The target was small ribosomal subunit protein bS6 from a Spirochaetota bacterium.

Target sequence: MNKYELIVILRPSDKLESLKEKVREILKKNQVVIESDDPWGIRSLAYTIDRANDGYYEYFIAQINPTAVSNIIAEFRLQPDILRYLFVKLPTLSKTA

Starting antibody Fv, numbered sequentially along each chain: VH: EVQLVESGGGLVQPGGSLRLSCAASGFDLSDSSMNWVRQAPGKGLEWVSYISDSGKKIYYADSVKGRFTISRDNAKNSLYLQMNSLRAEDTAVYYCARGLEYEGEGSDDYTLDYWGQGTLVTVSS VL: DIVMTQSPLSLPVTPGEPASISCRSSQSLVDSDGFSLLDWYLQKPGQSPQLLIYLGEFRASGVPDRFSGSGSGTDFTLKISRVEAEDVGVYYCMQSINPPTFGQGTRLEIK

Folding the sequences together gives this model.
Amino acid sequence: MNKYELIVILRPSDKLESLKEKVREILKKNQVVIESDDPWGIRSLAYTIDRANDGYYEYFIAQINPTAVSNIIAEFRLQPDILRYLFVKLPTLSKTA
Amino acid sequence: EVQLVESGGGLVQPGGSLRLSCAASGFDLSDSSMNWVRQAPGKGLEWVSYISDSGKKIYYADSVKGRFTISRDNAKNSLYLQMNSLRAEDTAVYYCARGLEYEGEGSDDYTLDYWGQGTLVTVSS
Amino acid sequence: DIVMTQSPLSLPVTPGEPASISCRSSQSLVDSDGFSLLDWYLQKPGQSPQLLIYLGEFRASGVPDRFSGSGSGTDFTLKISRVEAEDVGVYYCMQSINPPTFGQGTRLEIK
């Protein structure tokens, strides 16, 4: 298990709530332990993605098995309304200080 | 608190050698790729070298290739830069910097989320 | 190597007013996942550089929300919505395709 920041950008449509549920189902299926879930909401994209100028941003801090990350990405790619996703590995914090 | 502390800089003649050290605290160095970046006095930033978290990928700027060697010692939580055949144009403040690790195809992690305070290397005859 | 060109090179700003810094790359910085491999750094006087924005848009930890990044491909912009005295320094863009290269820097000054 490694600690990750996970940023998911979803197409803002009338299917948004079901898409949020799908994201959580994929995470749960891969035994992800969500430590925090911070919906940043609808924001202008830094650039147009698949004809969208806005995206719904959701920010997670989660424990994820590194071997599961590729499967989560593969499942996200099957969802055309998941516009982007970013996994940032957080380094193990030392308590020596 | 994350800290990166460089040491080993100083005055050296052309053709000489120096070994720079970067001591990390507040995080495990083995979790991150590491970089050296330099800045000549009054000038901009220049990337020098990269080493992956495992140590299996190592890259150098063309300007230092064959003369500089990056290495890491994860047991000592330290990064090193061995600099040989030094030239006047190597005069700079040298920073070690931690790579931000993100998952993606086809990219190495050159985003530098934390930088040390730097150590000055002066190459002068 | 990819050439990074910043403009302006010197940017005098009145405190409280917005600032905008442009960065252009000699080739596209879009990776296979659709992110732009473009970072922004600030070097305050007498300090080492610090990360402000990564992948063209994401603020680094502890960076105030008055900083934002936009653009894709070859044209990128860093914006400061209201400049504060502590924002003085040199701003660098950097592309993170091997070998990484920096722009020449933009010096932001209070006038």

All structures and binding effects described here were computed, and none was measured.

## Trial 1

The edits were D to E at heavy position 109 and I to L at light position 97, both in third CDR loops and without lasting target contact. The variant ranked about the same, so the starting design remained the parent sequence. Neither new residue engaged the target, which probably explained why these conservative swaps mattered little.

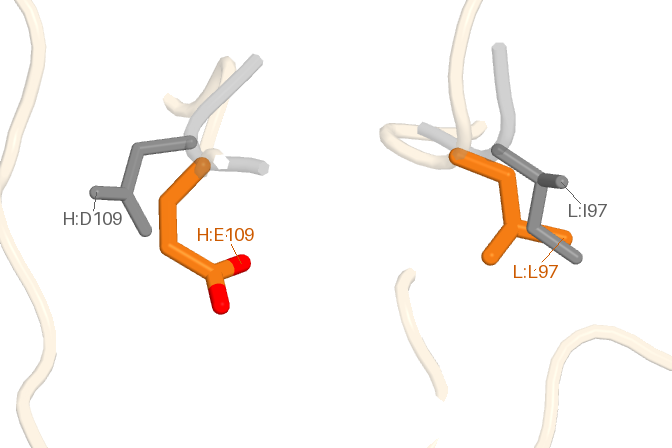
Heavy D109 to E and light I97 to L, with old side chains gray and new ones orange; target residues, blue elsewhere, were too distant to draw. The close-ups each come from a single predicted structure, whose polar contacts are dashed; the text counts only contacts that most of the models share.

## Trial 2

This trial combined D to N at heavy position 31 with L to Q at light position 55. Heavy D31 had touched target P91 and hydrogen-bonded to target T92, while light L55 lay against target L86.

The pair ranked far worse and was dropped. The model could not place the antibody reliably. Either removing a charge or putting an amide beside a hydrophobic side chain could have been responsible.

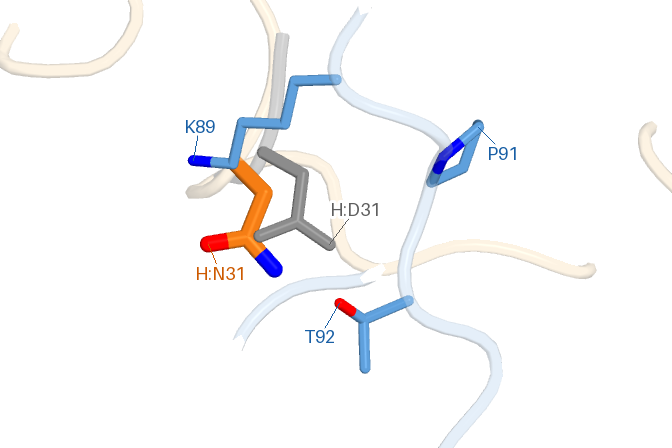
Heavy D31 to N, with target K89, P91 and T92.

## Trial 3

The edit was G to I at heavy position 104, a CDR-H3 site with no consistent target contact. The variant was expected to be a stronger binder and became the parent sequence.

Heavy I104 rested against target L86, and heavy D31 gained packing and a salt bridge with target K89. The branched side chain probably helped by covering more of the hydrophobic leucine.

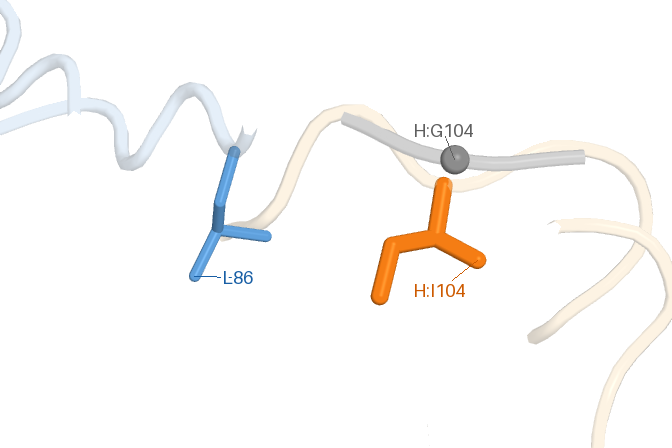
Heavy G104 to I, with target L86.

## Trial 4

At the base of CDR-H3, R went to F at heavy position 98, where the arginine had only grazed target P91. This edit was expected to reduce affinity and was not kept.

Heavy F98 and Y114 both met target P91, but heavy D31 lost its contacts with target K89 and its hydrogen bond to the target T92 backbone. Extra aromatic packing apparently did not repay the disturbance nearby.

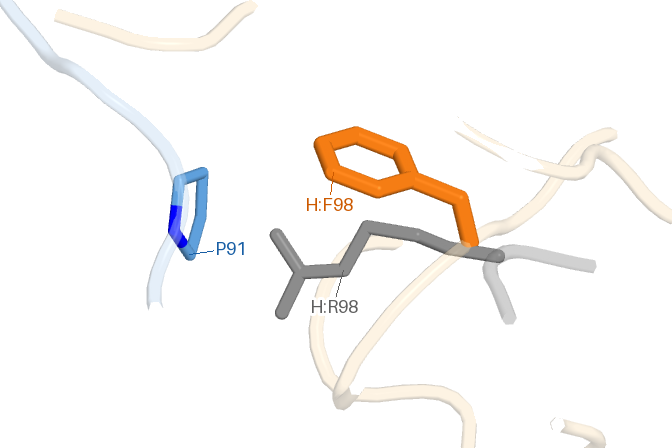
Heavy R98 to F, with target P91.

## Trial 5

The light chain received G to L at position 34 and L to A at position 55. The glycine backbone had hydrogen-bonded to target Y47 and R84, and the leucine had touched target L86.

By the model, this variant was less likely to bind, and the parent sequence stayed. Both new residues merely brushed the target, and heavy F27 and D31 lost packing against target P91 and K89, respectively. Bulk may have displaced the glycine's loop, or alanine may have been too short.

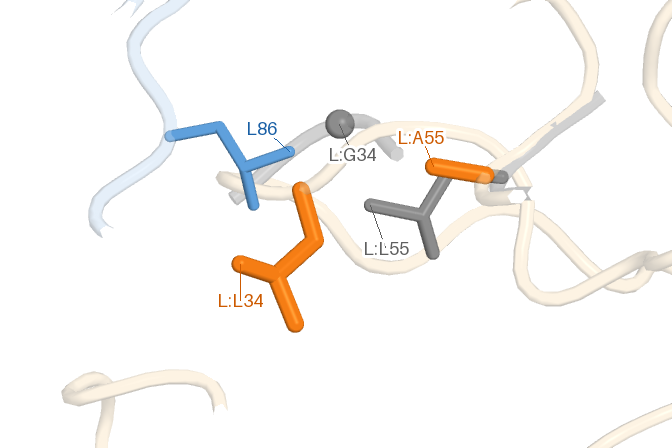
Light G34 to L and L55 to A, with target L86 and the old binder laid onto the new pose.

## Trial 6

The edit was D to L at heavy position 31. On the target, the aspartate had formed a salt bridge with K89, touched P91 and hydrogen-bonded to the side chain and backbone of T92.

The variant ranked worse and was discarded. Of those partners, leucine kept only P91. The heavy D28 backbone bond shifted from target T92 to P91, and heavy E101 met target K89. Losing a side chain able to accept hydrogen bonds was the likely cost.

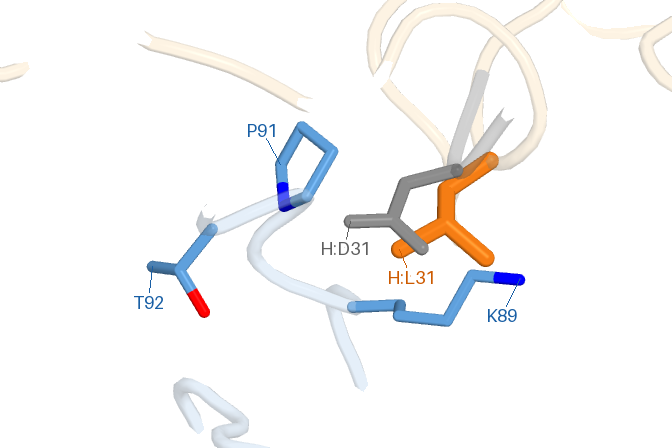
Heavy D31 to L, with target K89, P91 and T92.

## Trial 7

The edits were S to G at heavy position 107, V to L at light position 30 and D to N at light position 33. Only light D33 had held a steady contact, a salt bridge with target R77.

A weaker binder was expected, so the parent sequence was retained. Light N33 made a backbone hydrogen bond to target R84, and heavy E101 touched target K89, but the salt bridge disappeared. That loss was a plausible cause, though it was not tested alone.

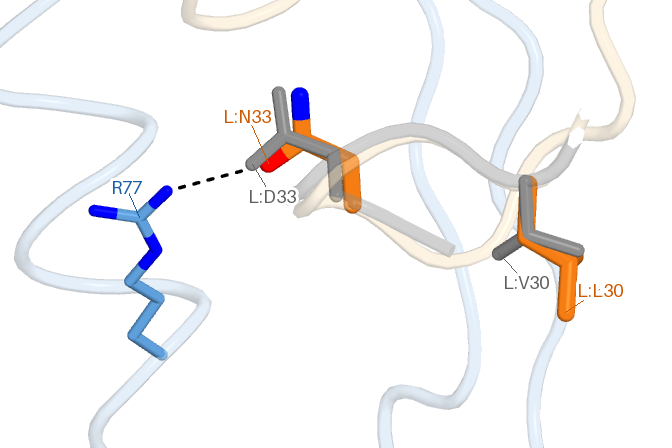
Light D33 to N and V30 to L, with target R77.

## Trial 8

The heavy chain took D to K at position 28, L to D at position 100 and E to W at position 103. Heavy D28 and E103 had paired backbones with target T92 and F87, respectively. The glutamate also lay against F87, and heavy L100 against target V88.

The set ranked far worse and was dropped. No dependable complex emerged. Charge reversal, an acid beside valine and tryptophan's bulk were all possible causes.

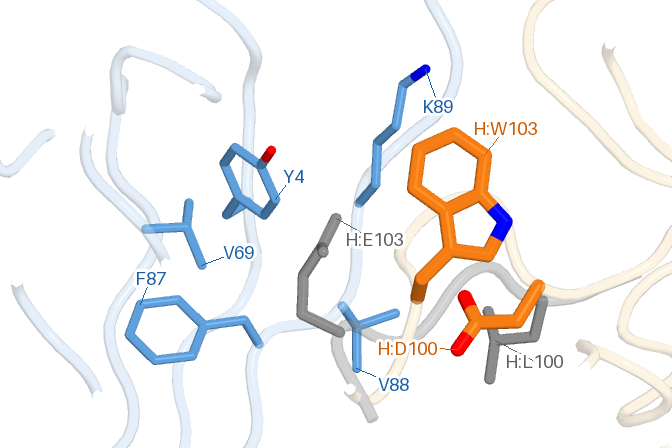
Heavy E103 to W and L100 to D, laid onto the earlier pose, with target Y4, V69, F87, V88 and K89.

## Trial 9

CDR-H1 received D to Q at heavy position 28, D to E at position 31 and S to V at position 32. Heavy D28 had bonded to the target T92 backbone, heavy D31 had engaged target K89, P91 and T92, and heavy S32 had skimmed P91.

Together the edits were expected to enhance affinity, and all entered the parent sequence. Heavy V32 settled against target P91, while heavy E31 touched target P91 and T92, keeping the threonine hydrogen bonds but not the lysine salt bridge. Heavy Q28 and F27 sat more loosely, and light S70 reached target A46. Closer packing around the proline and threonine may have outweighed the losses, though no edit could be credited separately.

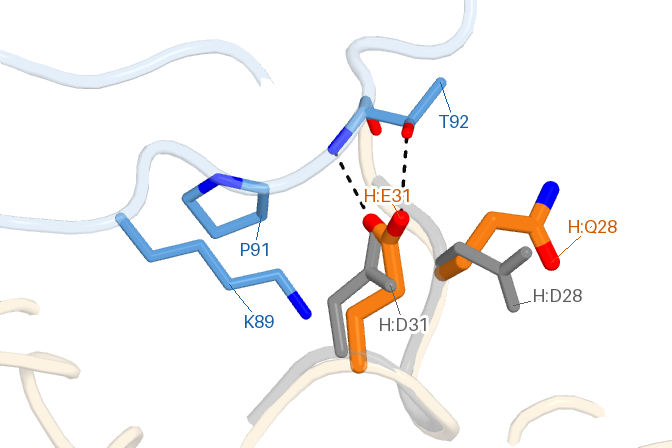
Heavy D31 to E and D28 to Q, with target K89, P91 and T92.

## Trial 10

The edit was F to L at heavy position 27, whose phenylalanine had made only glancing contact with target P91, T92 and S94. The model judged the variant far less likely to bind, and it was set aside.

Heavy L27 just reached target L93. Heavy G26 lost its backbone bond with target S94, and heavy E31 its packing against target P91. The ring had probably supported the shape of CDR-H1.

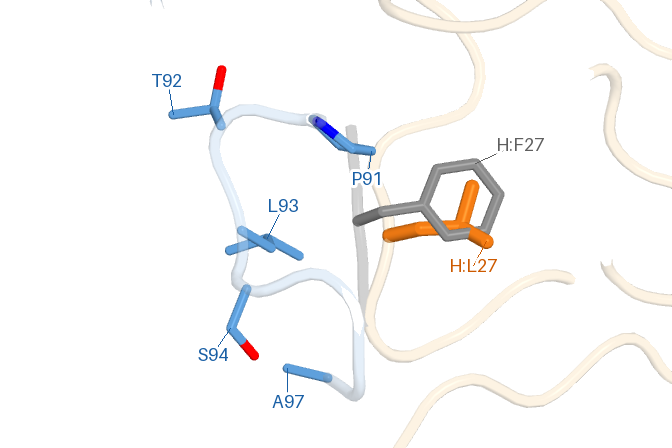
Heavy F27 to L, with target P91, T92, L93 and S94.

## Trial 11

This trial paired E to D at heavy position 103 with Y to F at light position 54. The glutamate had touched target V69 and F87 and paired with the latter's backbone. The framework tyrosine had lain against target L86.

The pair ranked far worse, leaving the parent sequence unchanged. Heavy D103 held target F87 but no longer reached V69, and light F54 only grazed target L86 and V88. Light S70 left target A46, while heavy R98 met target P91. Either small loss of reach could have loosened the fit.

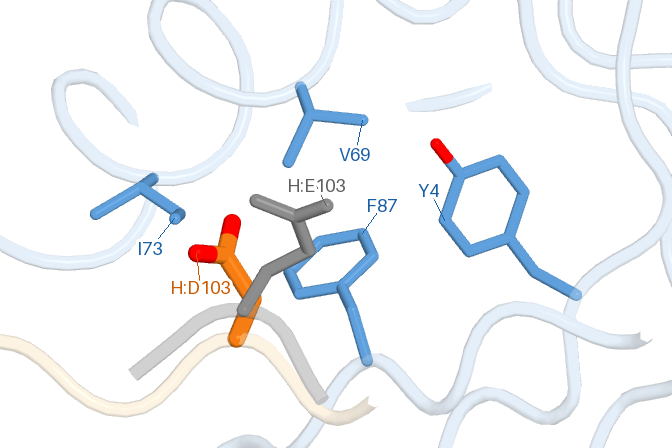
Heavy E103 to D, with target Y4, V69, I73 and F87.

## Trial 12

In CDR-L1, D went to I at light position 31, which had no stable target contact. The variant ranked better and became the parent sequence. Isoleucine also stayed clear of the target, so the contacts did not explain the gain.

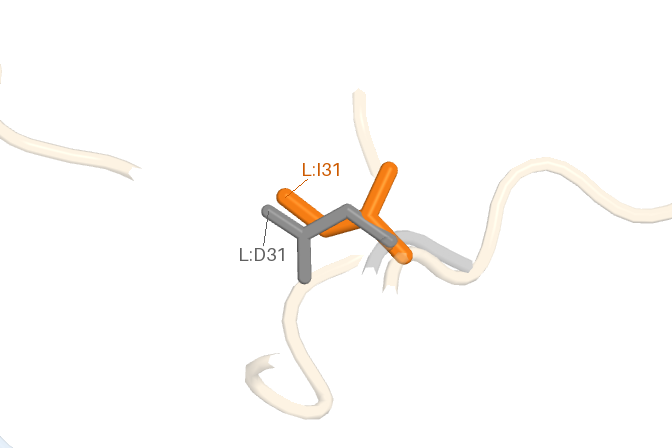
Light D31 to I, with no target residue close enough to draw.

## Trial 13

The edits were V to A at heavy position 32, I to F at heavy position 104 and F to S at light position 35. The valine had covered target P91, the isoleucine target L86, and the phenylalanine target R84 and L86.

A far weaker binder was expected, and the edits were rejected. Its placement on the target was uncertain. Shrinking two hydrophobic side chains while enlarging another may have spoiled the fit.

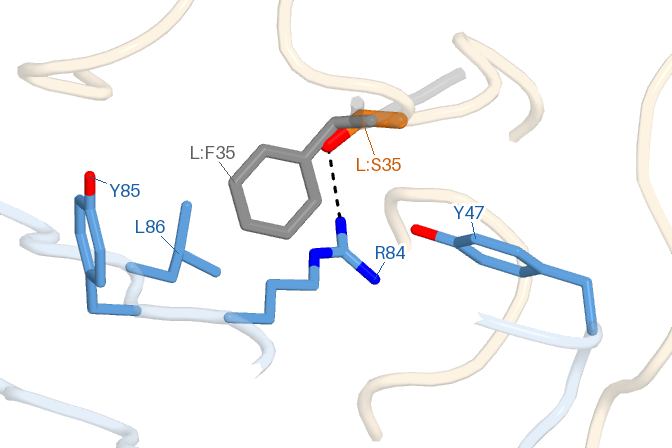
Light F35 to S, with target Y47, R84, Y85 and L86.

## Trial 14

F to L at heavy position 27 accompanied G to Y at light position 34 and F to I at light position 35. Backbone hydrogen bonds had linked heavy F27 to target S94 and light G34 to target Y47 and R84. Light F35 had rested on target R84 and L86.

The combination ranked far worse and was dropped. It gave no reliable binding geometry. The heavy edit had already been costly alone, so the light edits' share remained unclear.

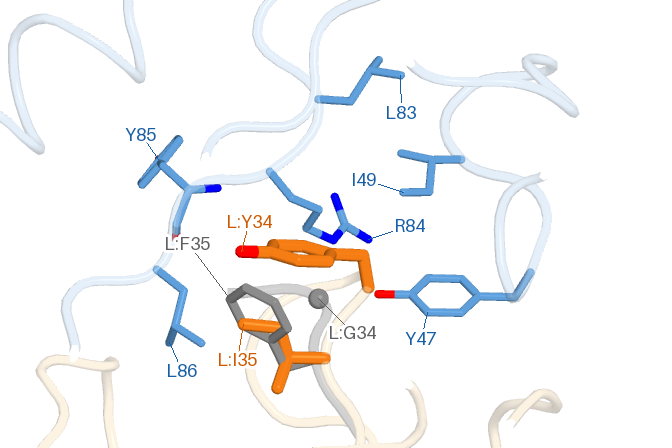
Light G34 to Y and F35 to I, laid onto the earlier pose, with target Y47, R84, Y85 and L86.

## Trial 15

The heavy chain took L to F at position 29 and S to G at position 33, neither in steady contact with the target. By the model, the variant was more likely to bind, and it became the parent sequence.

The new residues made no lasting target contact either. However, heavy Q28 gained a backbone bond with target T92, and heavy E101 gained packing and a salt bridge with target K89. This suggested an indirect effect through loop shape.

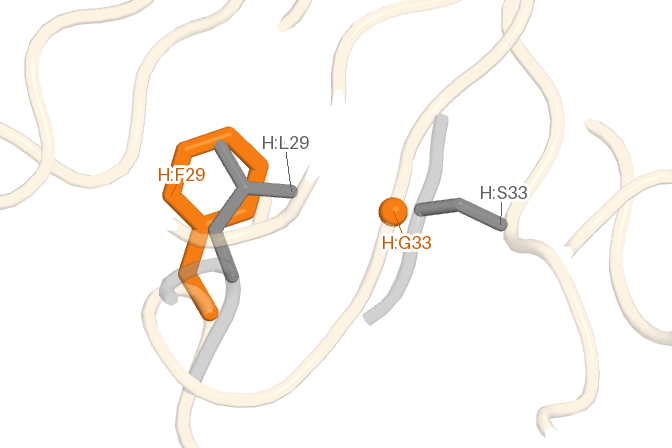
Heavy L29 to F and S33 to G, with no target residue close enough to draw.

## Trial 16

The edits were F to D at heavy position 27 and E to D at light position 57. The phenylalanine's backbone had bonded to target S94, and the glutamate had touched target A46 and hydrogen-bonded to target Y57.

The pair was expected to reduce affinity greatly and was not kept. The model found no trustworthy arrangement. CDR-H1 may have lost its aromatic support, and the shorter light-chain acid may have missed the tyrosine.

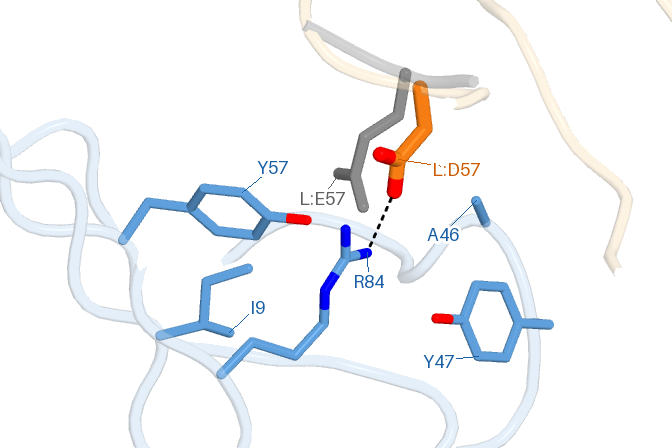
Light E57 to D, with target I9, A46, Y47, Y57 and R84.

## Trial 17

The edit was L to F at light position 55, a CDR-L2 residue lying against target L86. It ranked far worse, and the parent sequence stood.

Light F55 still touched target L86, but heavy Y102 no longer did. Heavy E103 lost a hydrogen bond to target Y4, and light S70 lost contact with target A46. The larger ring probably crowded a patch shared by both chains.

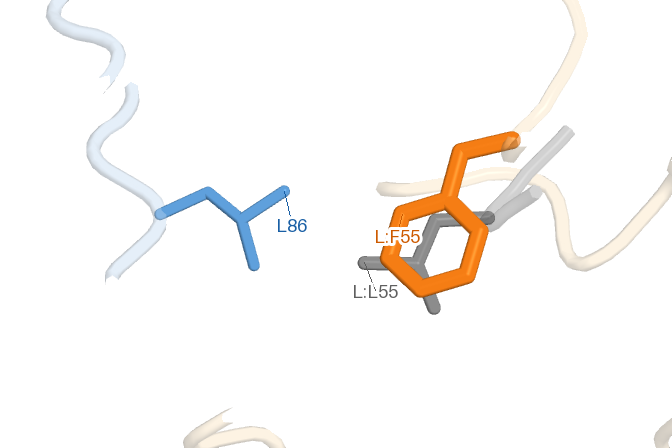
Light L55 to F, with target L86.

## What the predictions favored

The best design came from trial 15 and ranked far better than the start, with a confidently predicted interface. Its new residues were heavy Q28, F29, E31, V32, G33 and I104, and light I31.

Final sequence: VH: EVQLVESGGGLVQPGGSLRLSCAASGFQFSEVGMNWVRQAPGKGLEWVSYISDSGKKIYYADSVKGRFTISRDNAKNSLYLQMNSLRAEDTAVYYCARGLEYEIEGSDDYTLDYWGQGTLVTVSS VL: DIVMTQSPLSLPVTPGEPASISCRSSQSLVISDGFSLLDWYLQKPGQSPQLLIYLGEFRASGVPDRFSGSGSGTDFTLKISRVEAEDVGVYYCMQSINPPTFGQGTRLEIK

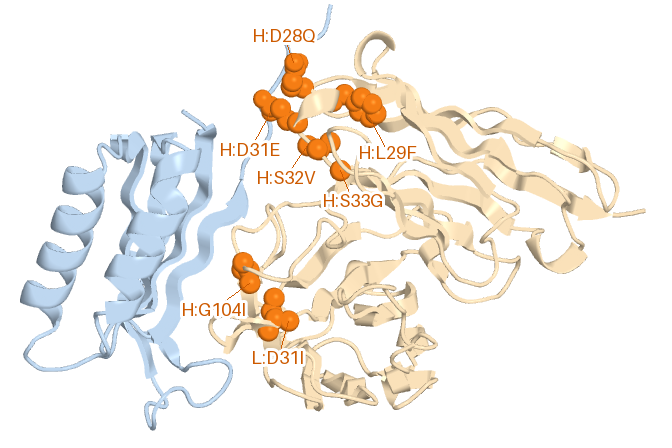
The final complex, with the target pale blue, the binder pale orange and side chains that differed from the start as orange spheres.

The predictions favored closely fitted hydrophobic cover for target L86, supplied by heavy Y102 and I104 and light F35, L55 and F58. Leucine suited light position 55 better than phenylalanine, and combinations carrying alanine or glutamine there also fell behind.

Heavy E103, E101, Q28 and G26 paired backbones with target F87, K89, T92 and S94, respectively. The preferred designs had an acidic hydrogen-bond acceptor at heavy position 31 for target T92, valine at heavy position 32 beside target P91, and phenylalanine at heavy position 27, probably as loop support. They also retained light D33 facing target R77, light G34 beside target Y47, and full-length glutamates at heavy position 103 and light position 57, although these were tested only in combined edits.

The model disfavored phenylalanine at heavy position 98, leucine at heavy position 31 and loss of the heavy F27 ring. It also rewarded some edits without direct target contact, so the loop residues behind the interface deserved attention too.